Side-chain swaps in a nanobody against a DUF5615 family PIN-like protein

The site on this DUF5615 family PIN-like protein from Verrucomicrobiota posed a problem of mixed chemistry. Acidic and basic side chains lay close together among nonpolar ones, so a charge that suited one target residue risked repelling its neighbour. All structures and binding changes were computed, and none was checked by measurement.

Target: MKVLLDECVPRPIRTLLPSHEVSTVQQAGWGRISNGDLLLRAEERFEVFITSDKNLRYQQKLSSRRIGIIELLTTDWVILNRMSQALNDAINSLNPKNSYIEIQLPKHF

Starting nanobody: QVQLVESGGGLVQAEGSLRLSCLVSGDISGSYIMGWYRQAPGKQREFVARISSFDMEWYADSVRGRFTISKDNSKKTLYLQMGSLQPEDTAVYYCRLLPDDDYWGQGTQVTVSS

This is the structural model for those sequences.
């Protein structure tokens, strides 16, 4: 899938997504635009947006967007690096009826 | 070099059906998005439907349940099956392909008479 990483998401996450085309908000030149404008641009060119912004679902009408959203509950790379399966499973479960997924921390961390 | 050629447009009575095709020439690597857009006279171009290289489908609310997008990778062809057509569906329909670059077809006219 074409995946966009929000600014605060650790760039090494791309190493967990070898079957996807990963870009960053900075590489797209979108580092300083509002969340509404960002999603409007992203839904035209990307399929998945990965963010750590916990407020996104309350600020935007996400059900009308043409993009799947993965919310990370941590930006700690040590923890994220152990969650490759959960991240890929979440991306693979995205669809129009389930377009927003929170990645939960594993029970044993 | 990638080129898109639409076909299958025409004149149809209300409640009728049409199937649009978009033939892709050239090589595409990596992830991509393919879709259909339409533009009625005096209106802005609007999204109709899209499908990803992973078969994720999105529809505009105005066509959900009436239109079906599909692709055939072996024929390098994108389809739009349009059912229950209404006069409001009258437009030029454009094929779009988005690997790294953004490609558009020249469009095919669909006219729905009442």
């Amino acid at each position: 899938m074409k995946v966009l990483l929000d600014e605060c998401v650790p760039r090494p996450i791309r190493t967990l997504l070898p079957s996807h085309e990963v870009s960053t908000v900075q590489q797209a030149g979108w580092g300083r635009i509002s969340n509404g404008d960002l999603l409007l641009r992203a839904e035209e060119r990307f399929e998945v947006f990965i963010t750590s912004d916990k407020n996104l679902r309350y600020q935007q009408k996400l059900s009308s967007r043409r993009i799947g959203i993965i919310e990370l509950l941590t930006t700690d790379w040590v923890i994220l690096n152990r969650m490759s399966q959960a991240l890929n499973d979440a991306i693979n479960s995205l669809n129009p009826k389930n377009s927003y997924i929170e990645i939960q921390l594993p029970k044993h961390f | 070099q990638v080129q898109l050629v639409e076909s299958g447009g025409g004149l149809v009575q209300a409640e009728g059906s049409l199937r649009l095709s978009c033939l892709v020439s050239g090589d595409i690597s990596g992830s991509y998005i393919m879709g259909w857009y339409r533009q009625a006279p005096g209106k802005q171009r609007e999204f109709v439907a899209r499908i990803s290289s992973f078969d994720m489908e999105w529809y505009a609310d105005s066509v959900r349940g009436r239109f079906t997008i599909s692709k055939d990778n072996s024929k390098k062809t994108l389809y739009l099956q349009m059912g229950s057509l209404q006069p409001e569906d009258t437009a030029v329909y454009y094929c779009r392909l988005l690997p790294d670059d953004d490609y558009w077809g020249q469009g095919t006219q669909v006219t729905v008479s009442s």

Residues were numbered sequentially along each chain, without an antibody numbering scheme. Every swap was in the binder, and each mutant was made from and compared with the current lead, initially the starting nanobody.

(1) For the mutant combining S to G at position 31, Y to D at position 32 and F to I at position 54, binding was expected to be weaker than the current lead's. Binder S31 had lain against target M1, K2 and E21, binder Y32 had grazed target K2 and E47, and binder F54 had rested on target M1. The mutant had no reliable pose, and no single swap could be blamed.

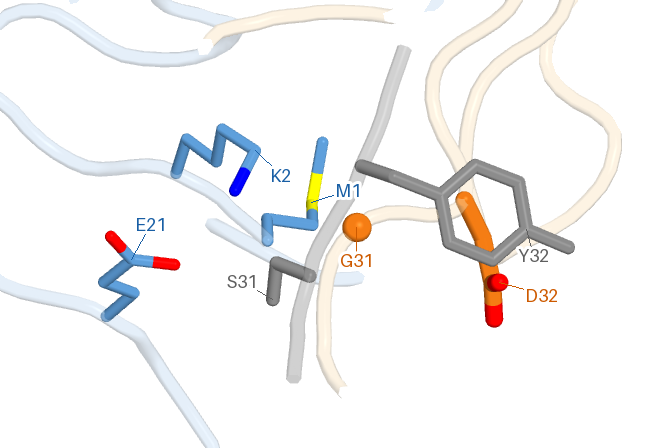
S to G at position 31 and Y to D at position 32 near target M1, K2 and E21, with old side chains gray, new ones orange and target residues blue. Here and below, any dashes link polar atoms that lie close in one sampled model; the text follows the consensus of the predictions, so the two can differ.

(2) Swapping I to V at position 28 yielded a binder predicted to match the current lead. Neither side chain made lasting contact with the target from this CDR1 position, which probably explained the tolerance. The swap was not kept.

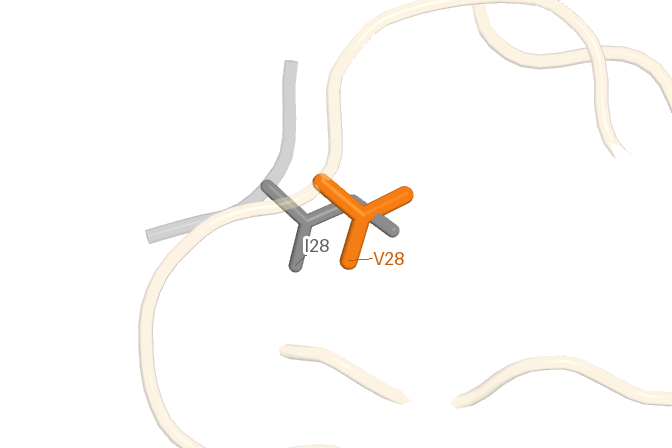
I to V at position 28, with no target residue near enough to draw.

(3) With S to G at position 31 alone, predicted affinity fell. The serine, in CDR1, had packed against target M1, K2 and E21 and hydrogen-bonded through its backbone to E21, whereas the mutant could not be placed with confidence. Glycine probably removed useful packing and loosened the loop.

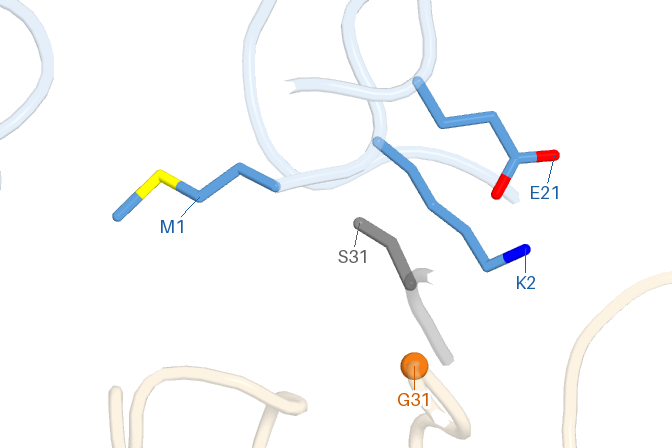
S to G at position 31 beside target M1, K2 and E21.

(4) For R to S at position 96, binding was expected to be weaker than the current lead's. This CDR3 arginine had formed a salt bridge with target E44, and no dependable pose emerged without it. The bridge apparently outweighed any repulsion from nearby target R45.

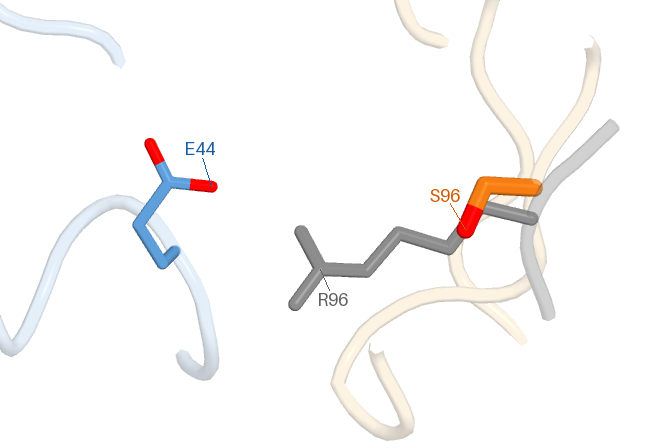
R to S at position 96 beside target E44.

(5) Swapping L to V at position 98 yielded a tighter binder in the prediction. Both side chains packed against target R45 from CDR3, and binder M56 gained contact with target N95. The shorter valine may have let the surfaces settle together, although the contacts did not establish this. The mutant became the current lead.

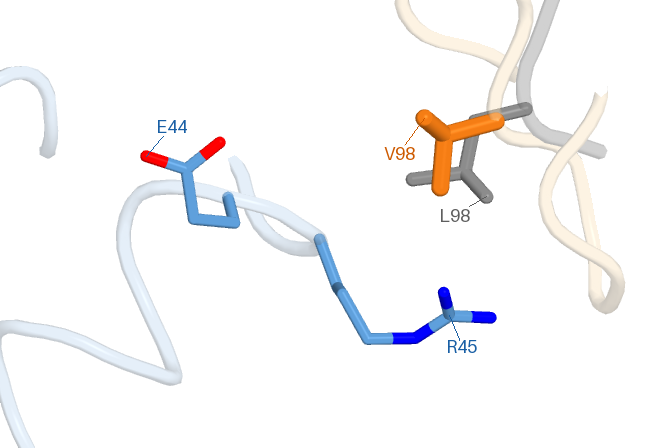
L to V at position 98 near target E44 and R45.

(6) With S to I at position 31, E to I at position 57 and P to S at position 99, predicted affinity rose. Binder I31 kept the serine's contacts and also reached target H20, as suited a larger nonpolar side chain. Binder S99 retained a backbone hydrogen bond to target K2 and added one to R45, while position 57 still only brushed target P96. Elsewhere, binder I33 traded target R45 for K2, binder M56 left target N95, and binder D100 lost a salt bridge to target K2. Credit could not be divided, and all three swaps were carried forward.

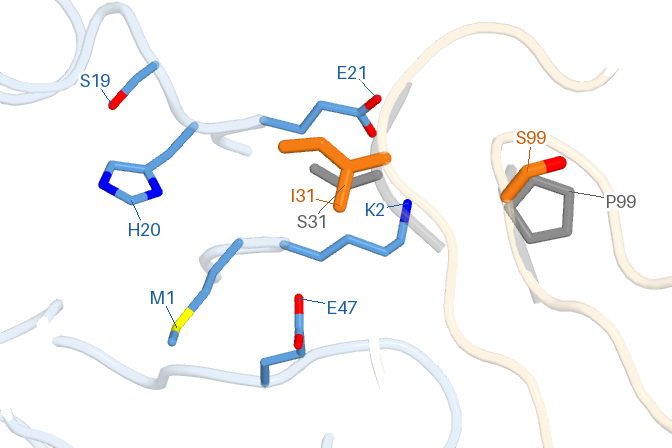
S to I at position 31 and P to S at position 99 near target M1, K2, H20 and E21.

(7) For I to L at position 57, binding was expected to be on par with the current lead's. Both isomers made only glancing contact with target P96 from CDR2, so their shape probably mattered little. New hydrogen bonds from binder Y37 and S53 and a lost contact at binder M56 brought no net change, and isoleucine stayed.

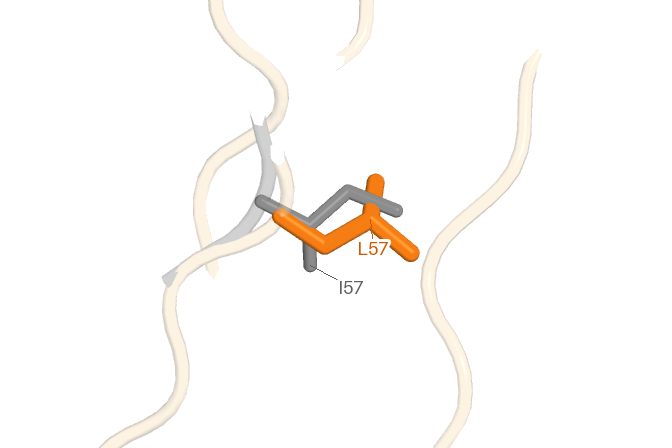
I to L at position 57, with no target residue within drawing range.

(8) Swapping W to F at position 58 yielded a looser binder in the prediction. The CDR2 tryptophan had covered target R66, I67 and P96, but phenylalanine no longer reached I67. Hydrogen bonding to target E47 also shifted from binder S52 to S53. The smaller ring seemed unable to span the patch, and the swap was dropped.

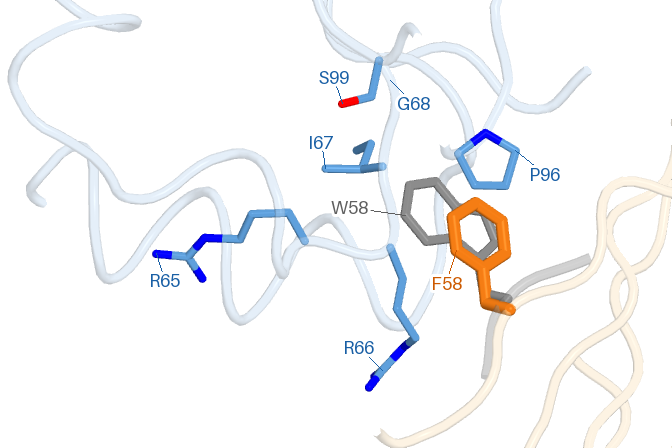
W to F at position 58 beside target R66, I67 and P96.

(9) With R to T at position 50, predicted affinity rose. The CDR2 arginine had hydrogen-bonded to the backbones of target E43 and R66, but had also pressed its positive charge against R66. Threonine only grazed that residue, and binder Y37 gained a hydrogen bond to it. Relief of repulsion plausibly outweighed the lost bonds, and this mutant became the current lead.

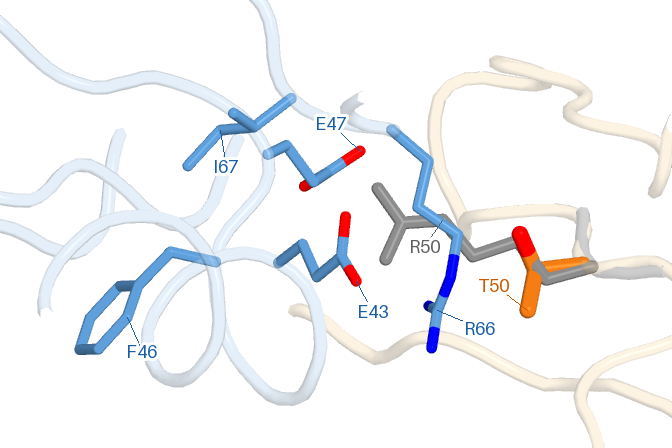
R to T at position 50 near target E43 and R66.

(10) For F to A at position 54, binding was expected to be stronger than the current lead's. Alanine still packed against target M1 from CDR2, so the aromatic ring appeared dispensable. The unchanged contacts did not explain the gain. The swap was carried forward.

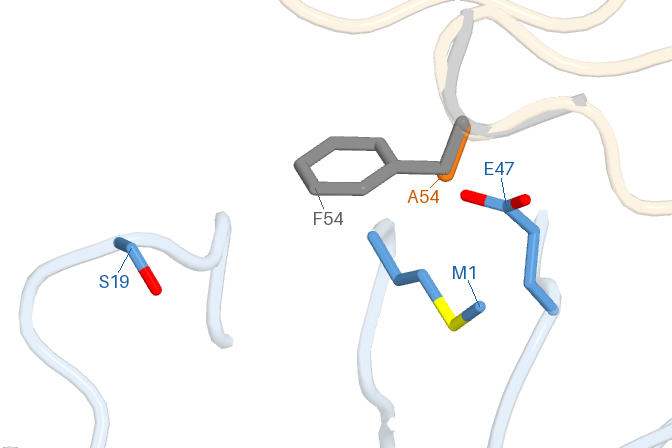
F to A at position 54 near target M1, S19 and E47.

(11) Swapping S to R at position 52 yielded a much looser binder in the prediction. The CDR2 serine had hydrogen-bonded to target E47. Arginine still touched E47 but lost that bond, instead bonding to the backbone of target R66 and bringing like charges together. Backbone hydrogen bonds also shifted in CDR1 and CDR3. Excess bulk and repulsion were the likely costs, and serine stayed.

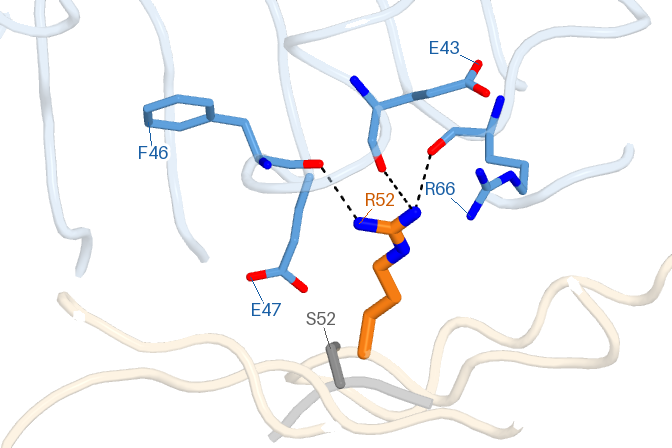
S to R at position 52 near target E47 and R66.

(12) With S to Y at position 52, predicted affinity fell sharply, and no trustworthy pose was found. Tyrosine offered a hydroxyl, but one held too far out to be a likely substitute for serine's at target E47. Together with the arginine mutant, this suggested a space suited to a small polar side chain.

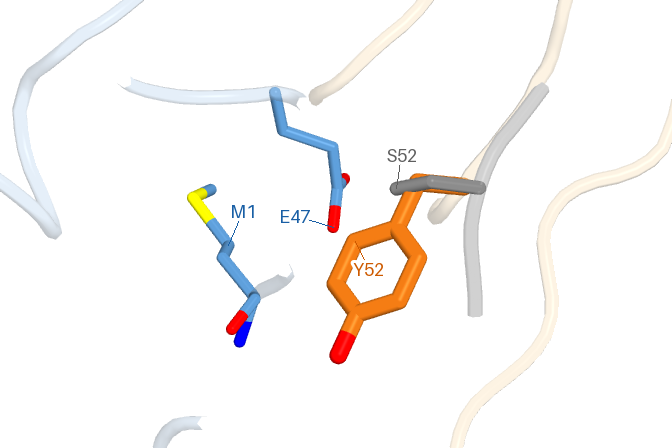
S to Y at position 52, overlaid on the earlier design's pose, near target M1 and E47.

(13) For I to L at position 33, binding was expected to be far weaker than the current lead's. The CDR1 isoleucine had nestled against target K2, R45, F46 and E47, whereas leucine kept only R45. Binder I31 also lost target M1, H20 and E21, while binder Y32 picked up target K2 and R45. Moving one branch of the side chain apparently displaced the loop, and the swap was dropped.

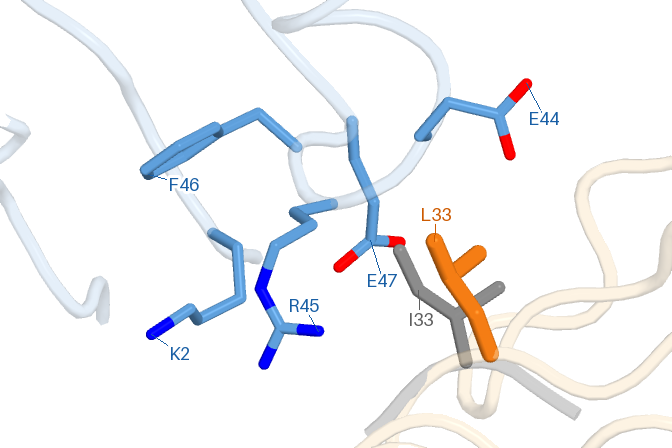
I to L at position 33 among target K2, R45, F46 and E47.

(14) Swapping M to Q at position 34, W to Y at position 58 and V to T at position 98 yielded a much looser binder in the prediction, with no reliable pose. Binder W58 and V98 had both packed against the target, and more polar replacements may have suited those sites poorly. Binder M34 had made no lasting target contact, but glutamine could have disturbed the nanobody's core. These effects could not be separated.

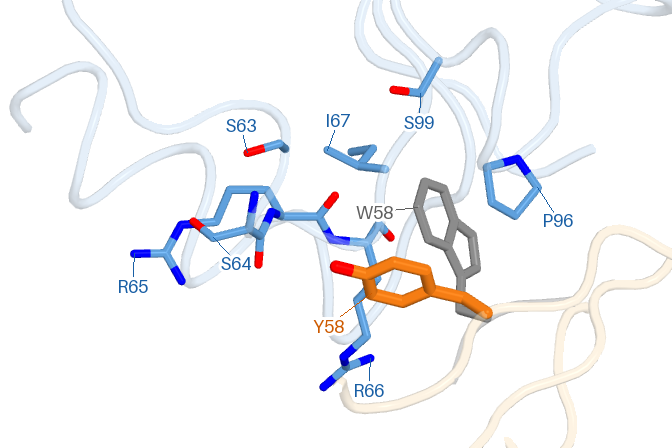
W to Y at position 58, overlaid on the earlier design's pose, near target R66, I67 and P96.

(15) With Y to F at position 32, predicted affinity stayed about where it was. The CDR1 tyrosine had only skimmed target K2, and phenylalanine made no persistent contact, so the hydroxyl seemed to contribute little. Tyrosine was retained.

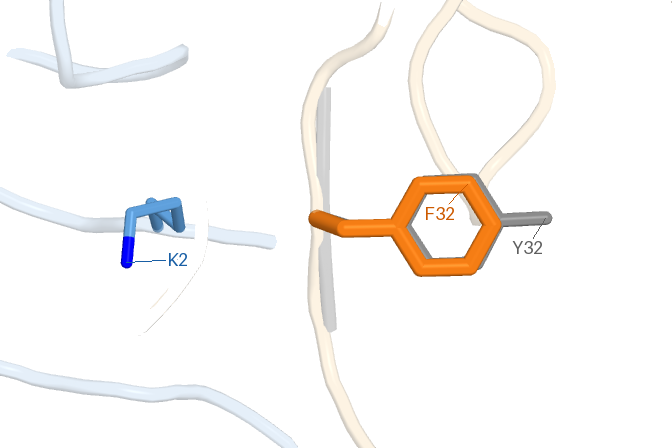
Y to F at position 32 near target K2.

(16) For M to L at position 34, S to P at position 99 and D to E at position 102, binding was expected to be comparable to the current lead's. Position 34 remained off the interface, and proline preserved the backbone hydrogen bond to target K2. Binder E102 lost the aspartate's salt bridge to target R45, while binder R96 gained a hydrogen bond to the backbone of target E44. The changes were either minor or offsetting, and none was kept.

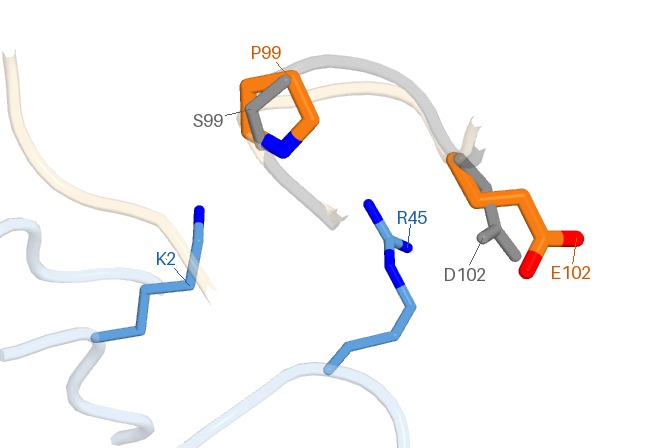
S to P at position 99 and D to E at position 102 near target K2 and R45.

Mutant 10 was the best overall, with a confidently modelled interface and far stronger predicted binding than the start. It carried I31, T50, A54, I57, V98 and S99.

Final nanobody: QVQLVESGGGLVQAEGSLRLSCLVSGDISGIYIMGWYRQAPGKQREFVATISSADMIWYADSVRGRFTISKDNSKKTLYLQMGSLQPEDTAVYYCRLVSDDDYWGQGTQVTVSS

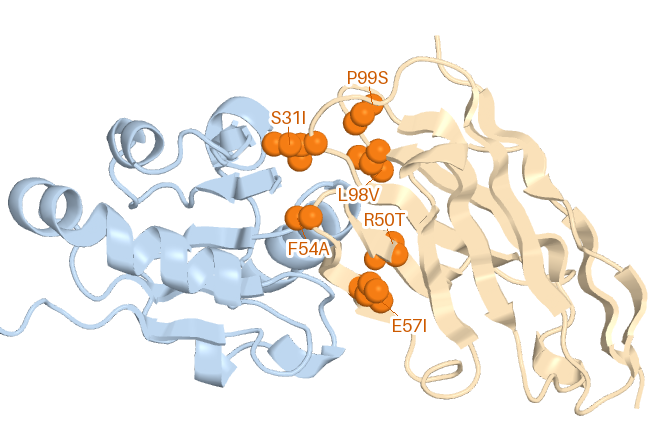
The final complex, with the target pale blue, the binder pale orange and side chains differing from the start as orange spheres.

The predictions favored an interface built on closely fitted nonpolar side chains: binder I33 against target K2, R45, F46 and E47, binder W58 across target R66, I67 and P96, and binder V98 on target R45. Binder I31 covered target M1, K2, H20 and E21, although its benefit was never isolated. The favored polar anchors were binder R96, paired with target E44, and the small binder S52, bonded to target E47. Framework Y37 added hydrogen bonds to target E44 and R66. A small neutral residue was preferred to arginine at binder position 50, and alanine to phenylalanine at 54. The predictions argued against glycine at 31, leucine at 33, bulk at 52, a smaller ring at 58, losing the arginine at 96, and positive charge at 50 or 52 beside target R66.